Nanobody mutations and their predicted effects on binding to acyl-CoA-binding protein

The target is acyl-CoA-binding protein from Bacteroidota.

Target sequence: MSNLKENFEQAVKESKELSKRPDNETLLKLYSLYKQATDGDMPDDTEKPKMFDFVAQAKYDAWKNRKGTSGDEAMQAYVDLVTALKEK

Starting nanobody, numbered sequentially along the chain: EVQLLESGGGEVQPGGSLRLSCAASGFVDFLISKSWYRQAPGKQREWVSTILYNGNKNYAESVKGRFTISRDNAKNTLYLQMSSLRAEDTAVYYCATVRLRFSDGLLDDTEYWGQGTLVTVKP

This is the structural model for those sequences.
């Protein structure tokens, strides 16, 4: 609980210090886990991005697909992902 | 930083073809999208085509069937093959790319733009 949140906050800090830039799919995964951890499920009435804004669409879909994942689950998954990325 | 340089513009007769190139340099790894835009005199810049990191290609309705976007990742070069050109295709064509940036738990993007290359379709 408090350790998980502290570990999550530390992982967020460490994600900025990675020696190699993660690929785009991994960045979208980090983003979606962060949003799920901090904001919870994407609201059903969230405005869809404009058609040609493909980056915004990728972010929207990535967060939406996390619906139902608890904040604690998302925090732990974020920590695990950053830990794995640091080993590379 | 990413630097983009377009080339291949010029004058062409209606029905003709041109191939535009966009050479990318700098931090070119892991760009999430690469796009062509165009701006005709007196008009707003409009989206033409995008190729995503996963290879998916998208086109504005006005150019479908006539333009083909492609890339050569080994050369960090984006292409636009234009055919069946019409007077309304006359414009400055811009290359644009997006690099994802992860900072402080946010996933932002940085857009990079070239200087443009002029395509003129003669009457």
């Amino acid at each position: 609980m408090s350790n998980l949140k502290e570990n999550f906050e530390q992982a967020v800090k460490e994600s900025k210090e990675l020696s190699k830039r993660p690929d785009n799919e991994t960045l979208l995964k980090l983003y979606s886990l962060y949003k799920q951890a901090t904001d919870g499920d994407m609201p059903d009435d969230t405005e869809k991005p404009k058609m040609f804004d493909f980056v915004a669409q990728a972010k929207y879909d990535a967060w939406k697909n996390r619906k139902g994942t608890s904040g604690d689950e998302a925090m732990q998954a974020y920590v695990d992902l950053v830990t794995a990325l640091k080993e590379k | 930083e990413v630097q983009l340089l377009e080339s291949g513009g010029g004058e062409v007769q209606p029905g003709g073809s041109l191939r535009l190139s966009c050479a990318a340099s700098g931090f070119v790894d892991f760009l999430i999208s690469k796009s062509w835009y165009r701006q005709a005199p007196g008009k707003q810049r409009e989206w033409v085509s995008t190729i995503l990191y996963n290879g998916n290609k998208n086109y504005a309705e006005s150019v479908k069937g006539r333009f083909t976007i492609s890339r050569d990742n080994a050369k960090n070069t984006l292409y636009l093959q234009m055919s069946s050109l019409r007077a309304e295709d006359t414009a400055v064509y811009y290359c644009a790319t997006v690099r994802l940036r992860f900072s402080d738990g946010l996933l932002d993007d940085t857009e990079y733009w070239g200087q443009g290359t002029l395509v003129t379709v003669k009457p």

All structures and changes in binding described here come from computation, not from measurement.

The first trial, Thr50 to Tyr in the nanobody's CDR2 loop, is predicted to be damaging. Threonine rests against target Phe54, but the tyrosine variant has no reliable modelled position on the target, so the cause is unclear. The starting design remains the baseline, the best design so far, on which each trial is built.

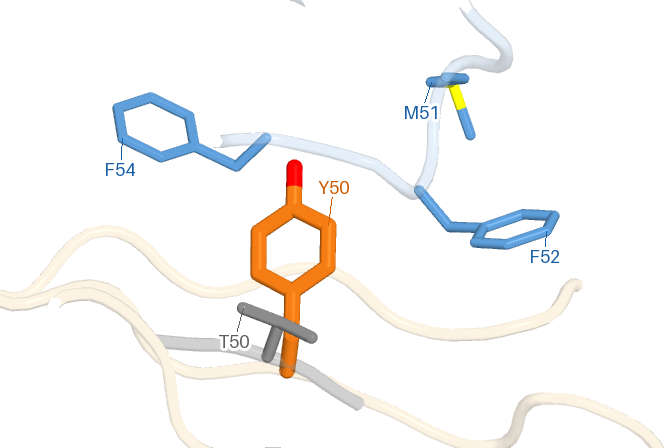
Thr50 to Tyr, with the old side chain in gray, the new one in orange, and target Met51, Phe52 and Phe54 in blue. Each close-up shows one of several predicted models, with close polar atoms joined by dashes; only those that persist from model to model count as bonds in the text.

Leu100 to Ser, in CDR3, is also predicted to be damaging and is dropped. Leucine lies against target Asn24 and Leu27, while its backbone hydrogen-bonds to target Arg21. The mutant's placement is uncertain, but small, polar serine probably cannot replace leucine's nonpolar surface.

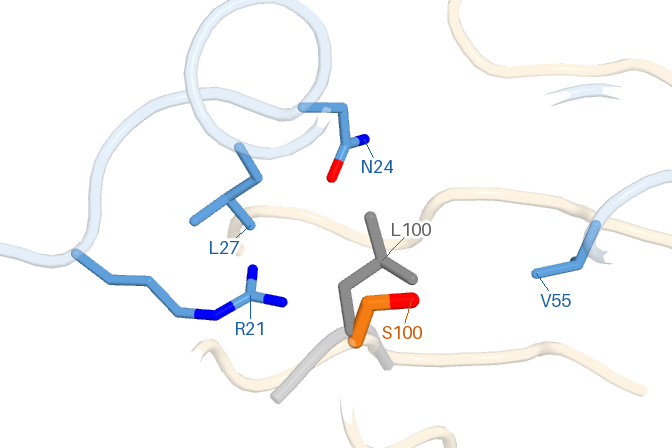
Leu100 to Ser, with target Arg21, Asn24, Leu27 and Val55.

Phe30 to Gly, in CDR1, is predicted to be advantageous. The ring presses on target Arg21 and Asp23, whereas glycine only grazes target Arg21 and Asn24. A bulky hydrophobic group may suit this polar patch poorly, or glycine may let the loop settle more comfortably. Gly30 enters the baseline.

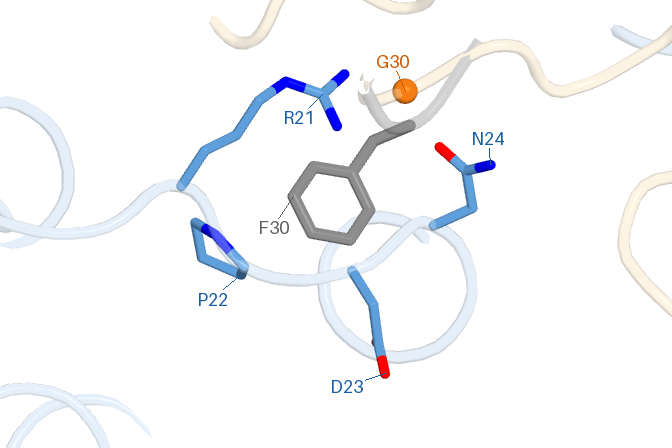
Phe30 to Gly, with target Arg21, Pro22, Asp23 and Asn24.

Changing Tyr53 to Leu in CDR2 is predicted to be severely damaging. Tyrosine meets target Asn24, Glu25 and Leu28, a mixed surface that plausibly suits a ring with a polar tip. The leucine variant cannot be placed reliably, and Tyr53 stays.

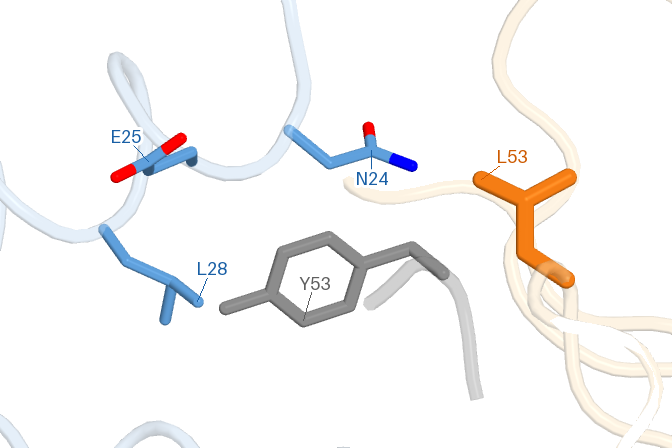
Tyr53 to Leu, with target Asn24, Glu25 and Leu28.

The next trial pairs Leu52 to Tyr in CDR2 with Leu107 to Ile in CDR3, and is predicted to be highly damaging. Binder Leu52 touches target Phe54. Binder Leu107 sits among target Leu27, Leu28, Tyr31 and Lys59, with a backbone hydrogen bond to that lysine. The new complex is uncertain and neither mutation can be blamed alone; both are discarded.

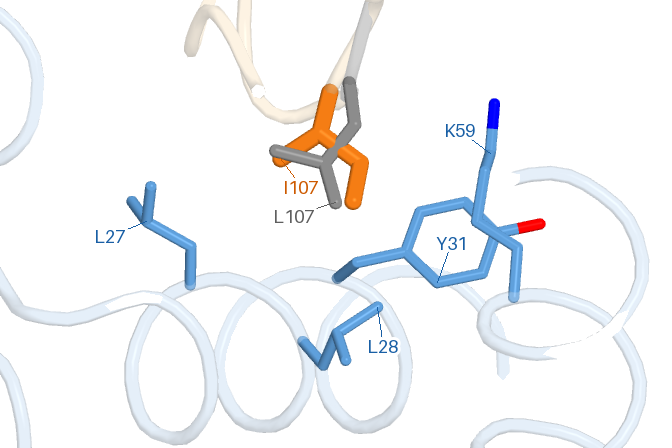
Leu107 to Ile, with target Leu27, Leu28, Tyr31 and Lys59.

For Ile32 to Glu, in CDR1, the predicted effect is strongly damaging, so the baseline holds. Isoleucine contacts target Asn24, with hydrophobic target residues nearby. No dependable structure emerges for glutamate, though burying a charge there would probably be costly.

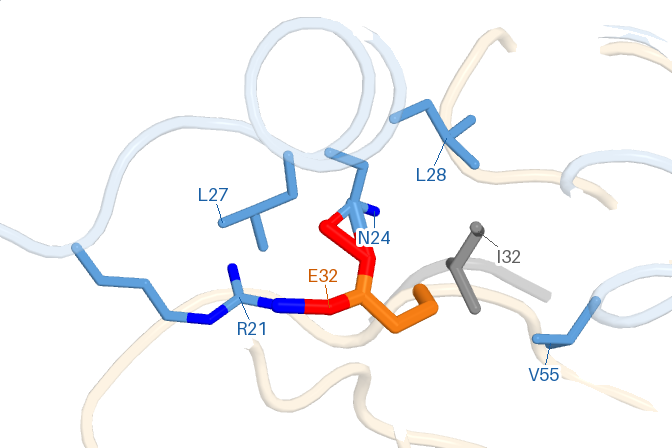
Ile32 to Glu, with target Arg21, Asn24, Leu27, Leu28 and Val55.

Asp29 to Val, also in CDR1, is predicted to be damaging and is set aside. Either residue only brushes target Arg21. Elsewhere, binder Leu100 loses contact with target Leu27, and binder Arg99 is no longer close to the like charge of target Arg21. The lost packing may outweigh any relief from repulsion.

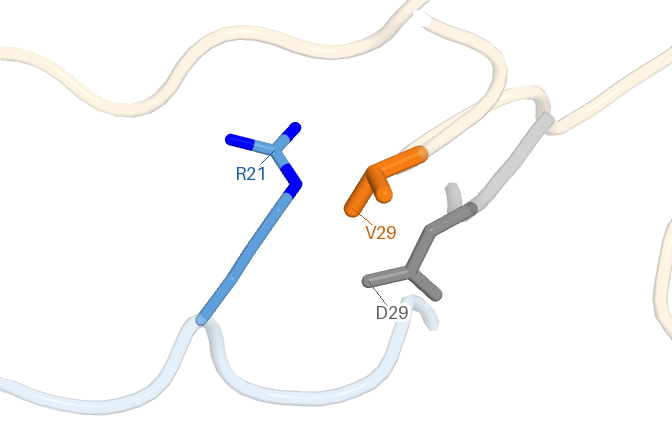
Asp29 to Val, with target Arg21.

A damaging result is likewise predicted for Tyr53 to Pro. The variant's arrangement on the target is unresolved, but proline restricts the backbone and, like leucine, removes the aromatic ring that covers target Asn24, Glu25 and Leu28. That shared loss may explain both results, and tyrosine is retained.

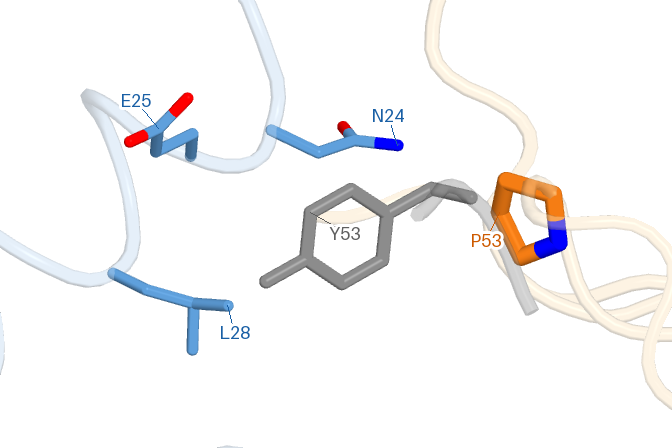
Tyr53 to Pro, with target Asn24, Glu25 and Leu28.

Asp29 to Lys is predicted to be tolerated, with no gain to carry forward. The glancing contact with target Arg21 gives way to no lasting contact at all. Since reversing the charge is harmless, valine's penalty may reflect its branched shape or hydrophobicity more than the missing acid.

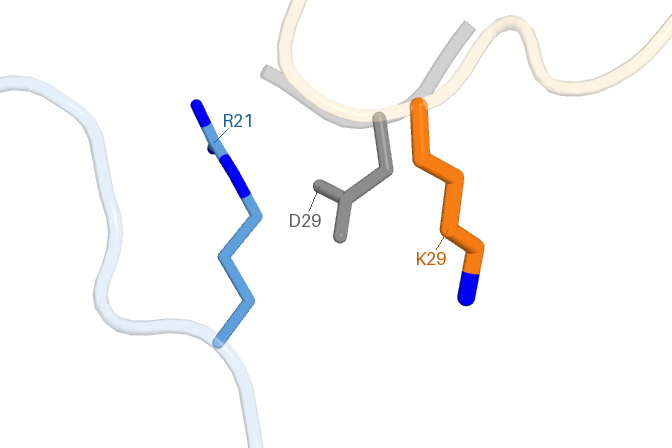
Asp29 to Lys, with target Arg21.

Mutating Leu107 to Phe is predicted to be damaging. The ring still reaches target Leu27, Leu28, Tyr31 and Lys59, but the backbone hydrogen bond to that lysine disappears, as does binder Leu100's contact with target Asn24. The larger side chain seems to shift the loop, so keeping the same neighbors need not preserve the fit. Leucine stays.

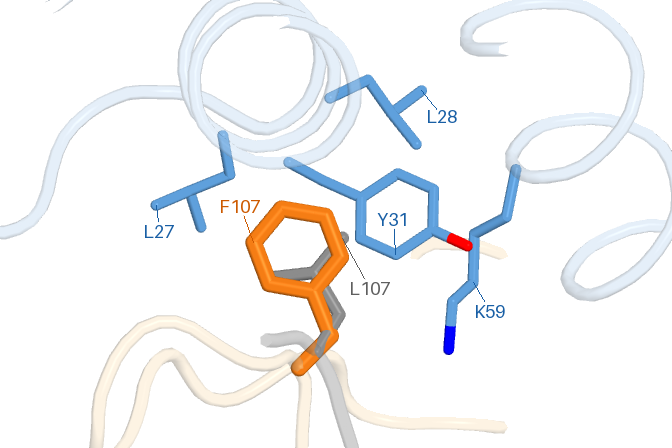
Leu107 to Phe, with target Leu27, Leu28, Tyr31 and Lys59.

Together, Gly30 to Lys in CDR1 and Leu106 to Val in CDR3 are predicted to be very damaging, and neither is kept. In the baseline, Gly30 skims target Arg21 and Asn24, and binder Leu106 leans on target Tyr34. Lysine might repel the arginine, or valine might fall short of the tyrosine, but the variant's structure is unreliable and the effects cannot be separated.

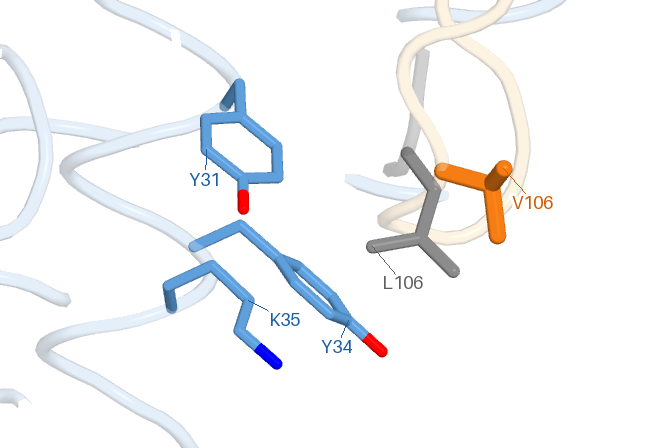
Leu106 to Val, with target Tyr31, Tyr34 and Lys35.

Ile32 to Phe is predicted to be strongly advantageous. Phenylalanine keeps the contact with target Asn24 and extends to target Phe54, Val55 and Ala58, while the backbone of binder Gly30 gains a hydrogen bond to target Asn24. Binder Val98 and Leu106 lose their respective contacts with target Val55 and Tyr34. Reaching the hydrophobic patch apparently more than compensates, which also fits glutamate's poor showing here. Phe32 joins the baseline.

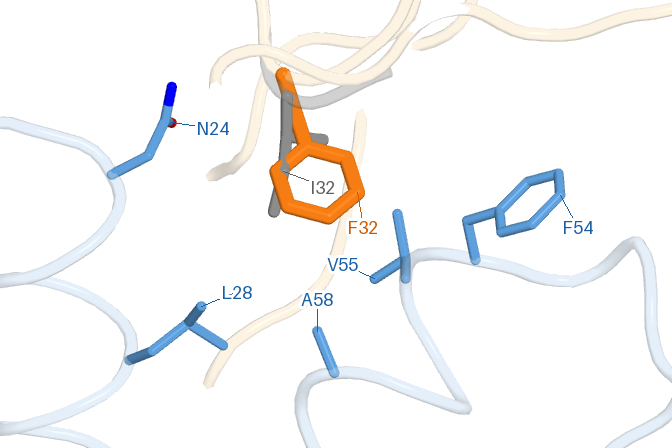
Ile32 to Phe, with target Asn24, Leu28, Phe54, Val55 and Ala58.

Combining Phe102 to Tyr with Asp109 to Tyr, both in CDR3, is predicted to be advantageous. Binder Phe102 contacts target Ser15, Leu27, Leu30 and Tyr78. Its replacement keeps both leucines, trades the serine for target Tyr31 and hydrogen-bonds to target Tyr78, a plausible use of the added hydroxyl. Binder position 109 touches target Val55 before and after, and a ring may suit that nonpolar neighbor better than a charge. Meanwhile binder Leu107 loses target Leu27. Neither mutation can take sole credit, and both pass into the baseline.

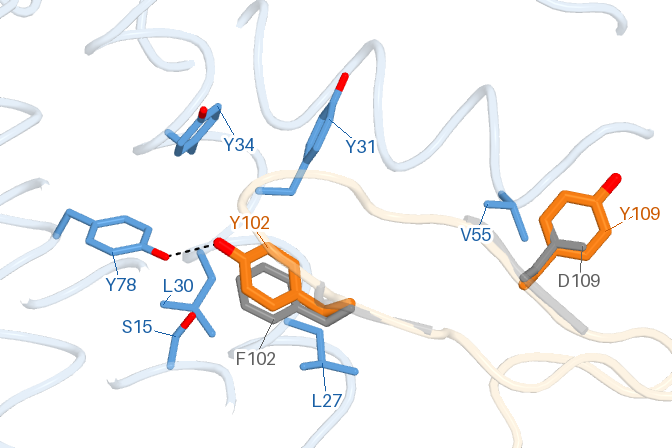
Phe102 to Tyr and Asp109 to Tyr, with target Ser15, Leu27, Leu30, Tyr31, Val55 and Tyr78.

Asp104 to Leu, in CDR3, is predicted to be tolerated. Aspartate forms a salt bridge with target Lys16, whereas leucine lies against both that lysine and target Val12. Hydrophobic contact appears to offset the lost charge pairing, and the baseline keeps aspartate.

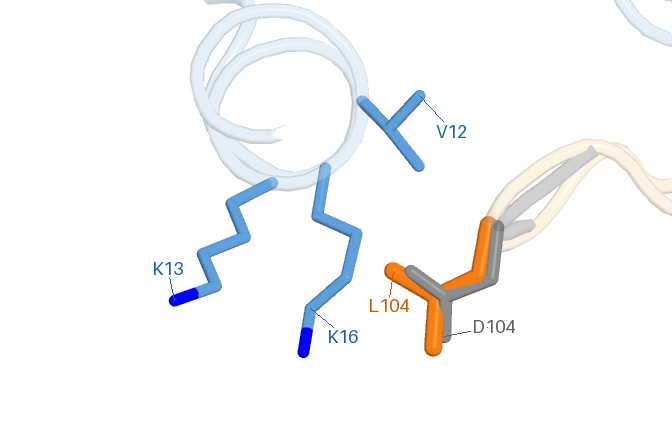
Asp104 to Leu, with target Val12, Lys13 and Lys16.

The prediction for Leu106 to Ile with Thr110 to Arg is neutral. Neither CDR3 position holds a persistent target contact in the baseline or the variant, which probably explains the indifference. The pair is not adopted.

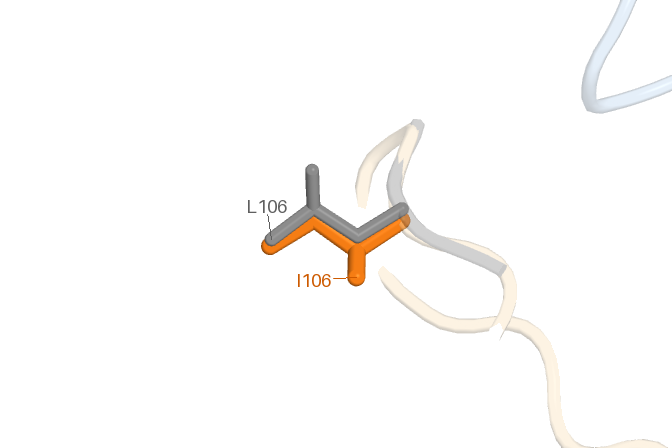
Leu106 to Ile, with no target residue near enough to draw.

Thr50 to Tyr, tried on the present baseline, is predicted to be tolerated but is not kept. Both side chains touch target Phe54. That ring gains contact with binder Ser33 and Val98 while losing binder Trp47 and Asn58. Binder Asn58 meets target Met51 instead, and binder Phe32 loses target Ala58. These exchanges seem to cancel. The contrast with the first trial suggests that a mutation's cost depends on the rest of the binder.

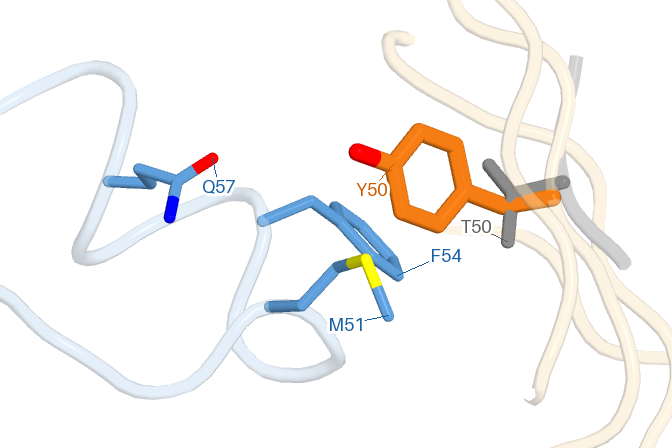
Thr50 to Tyr, with target Met51, Phe54 and Gln57.

Tyr59 to Phe, in CDR2, is predicted to be neutral. Either ring makes only faint contact with target Met51, so the hydroxyl probably contributes little. The baseline is unchanged.

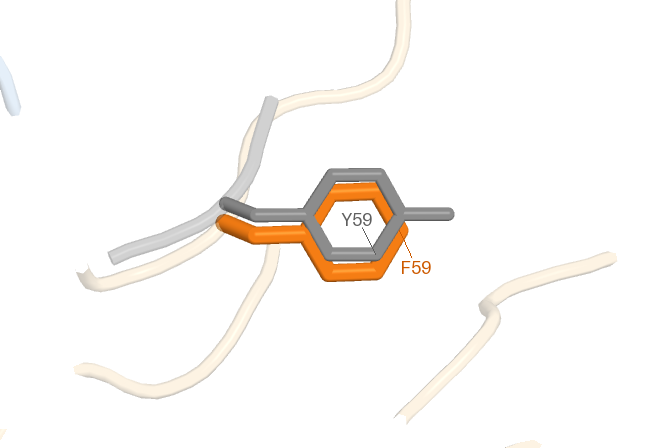
Tyr59 to Phe, with no target residue close enough to show.

The best design overall carries Phe30 to Gly, Ile32 to Phe, Phe102 to Tyr and Asp109 to Tyr. It is predicted to bind far better than the starting design, and its interface is modelled with confidence.

Final sequence: EVQLLESGGGEVQPGGSLRLSCAASGFVDGLFSKSWYRQAPGKQREWVSTILYNGNKNYAESVKGRFTISRDNAKNTLYLQMSSLRAEDTAVYYCATVRLRYSDGLLDYTEYWGQGTLVTVKP

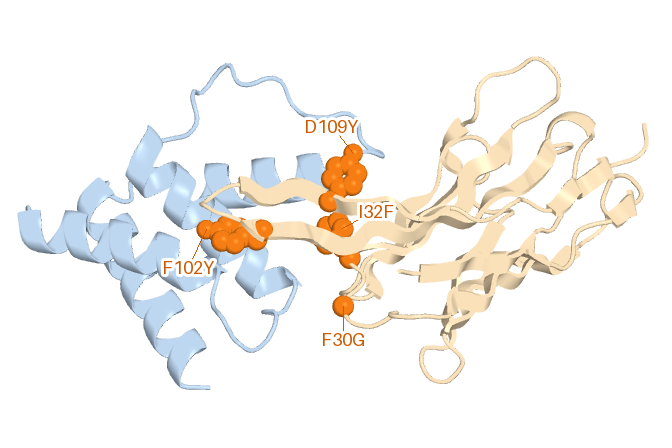
The whole final complex, with the target in pale blue, the binder in pale orange and side chains that differ from the start as orange spheres.

The predictions favor a binder that covers the target's hydrophobic patches while hydrogen-bonding to nearby polar groups. Around target Phe54 and Val55, that means an aromatic ring at binder position 32, supported by the binder's Trp47, Thr50, Leu52, Asn58 and Tyr109. Along the target helix from Asn24 to Tyr31, it means tyrosine at binder position 53, leucines at 100 and 107, and a ring at 102, where tyrosine is favored in combination with Tyr109. Glycine is preferred to phenylalanine at binder position 30. The binder's backbone supplies hydrogen bonds from positions 30 and 31 to target Asn24, from 100 to target Arg21, and from 107 to target Lys59.

Within the binder, the predictions disfavor an acid at 32, a small polar residue at 100, a bulky ring at 107, valine at 29 and loss of the aromatic side chain at 53. They leave more freedom at 59 and 110, and at 104, where either a salt bridge or hydrophobic contact serves about equally well.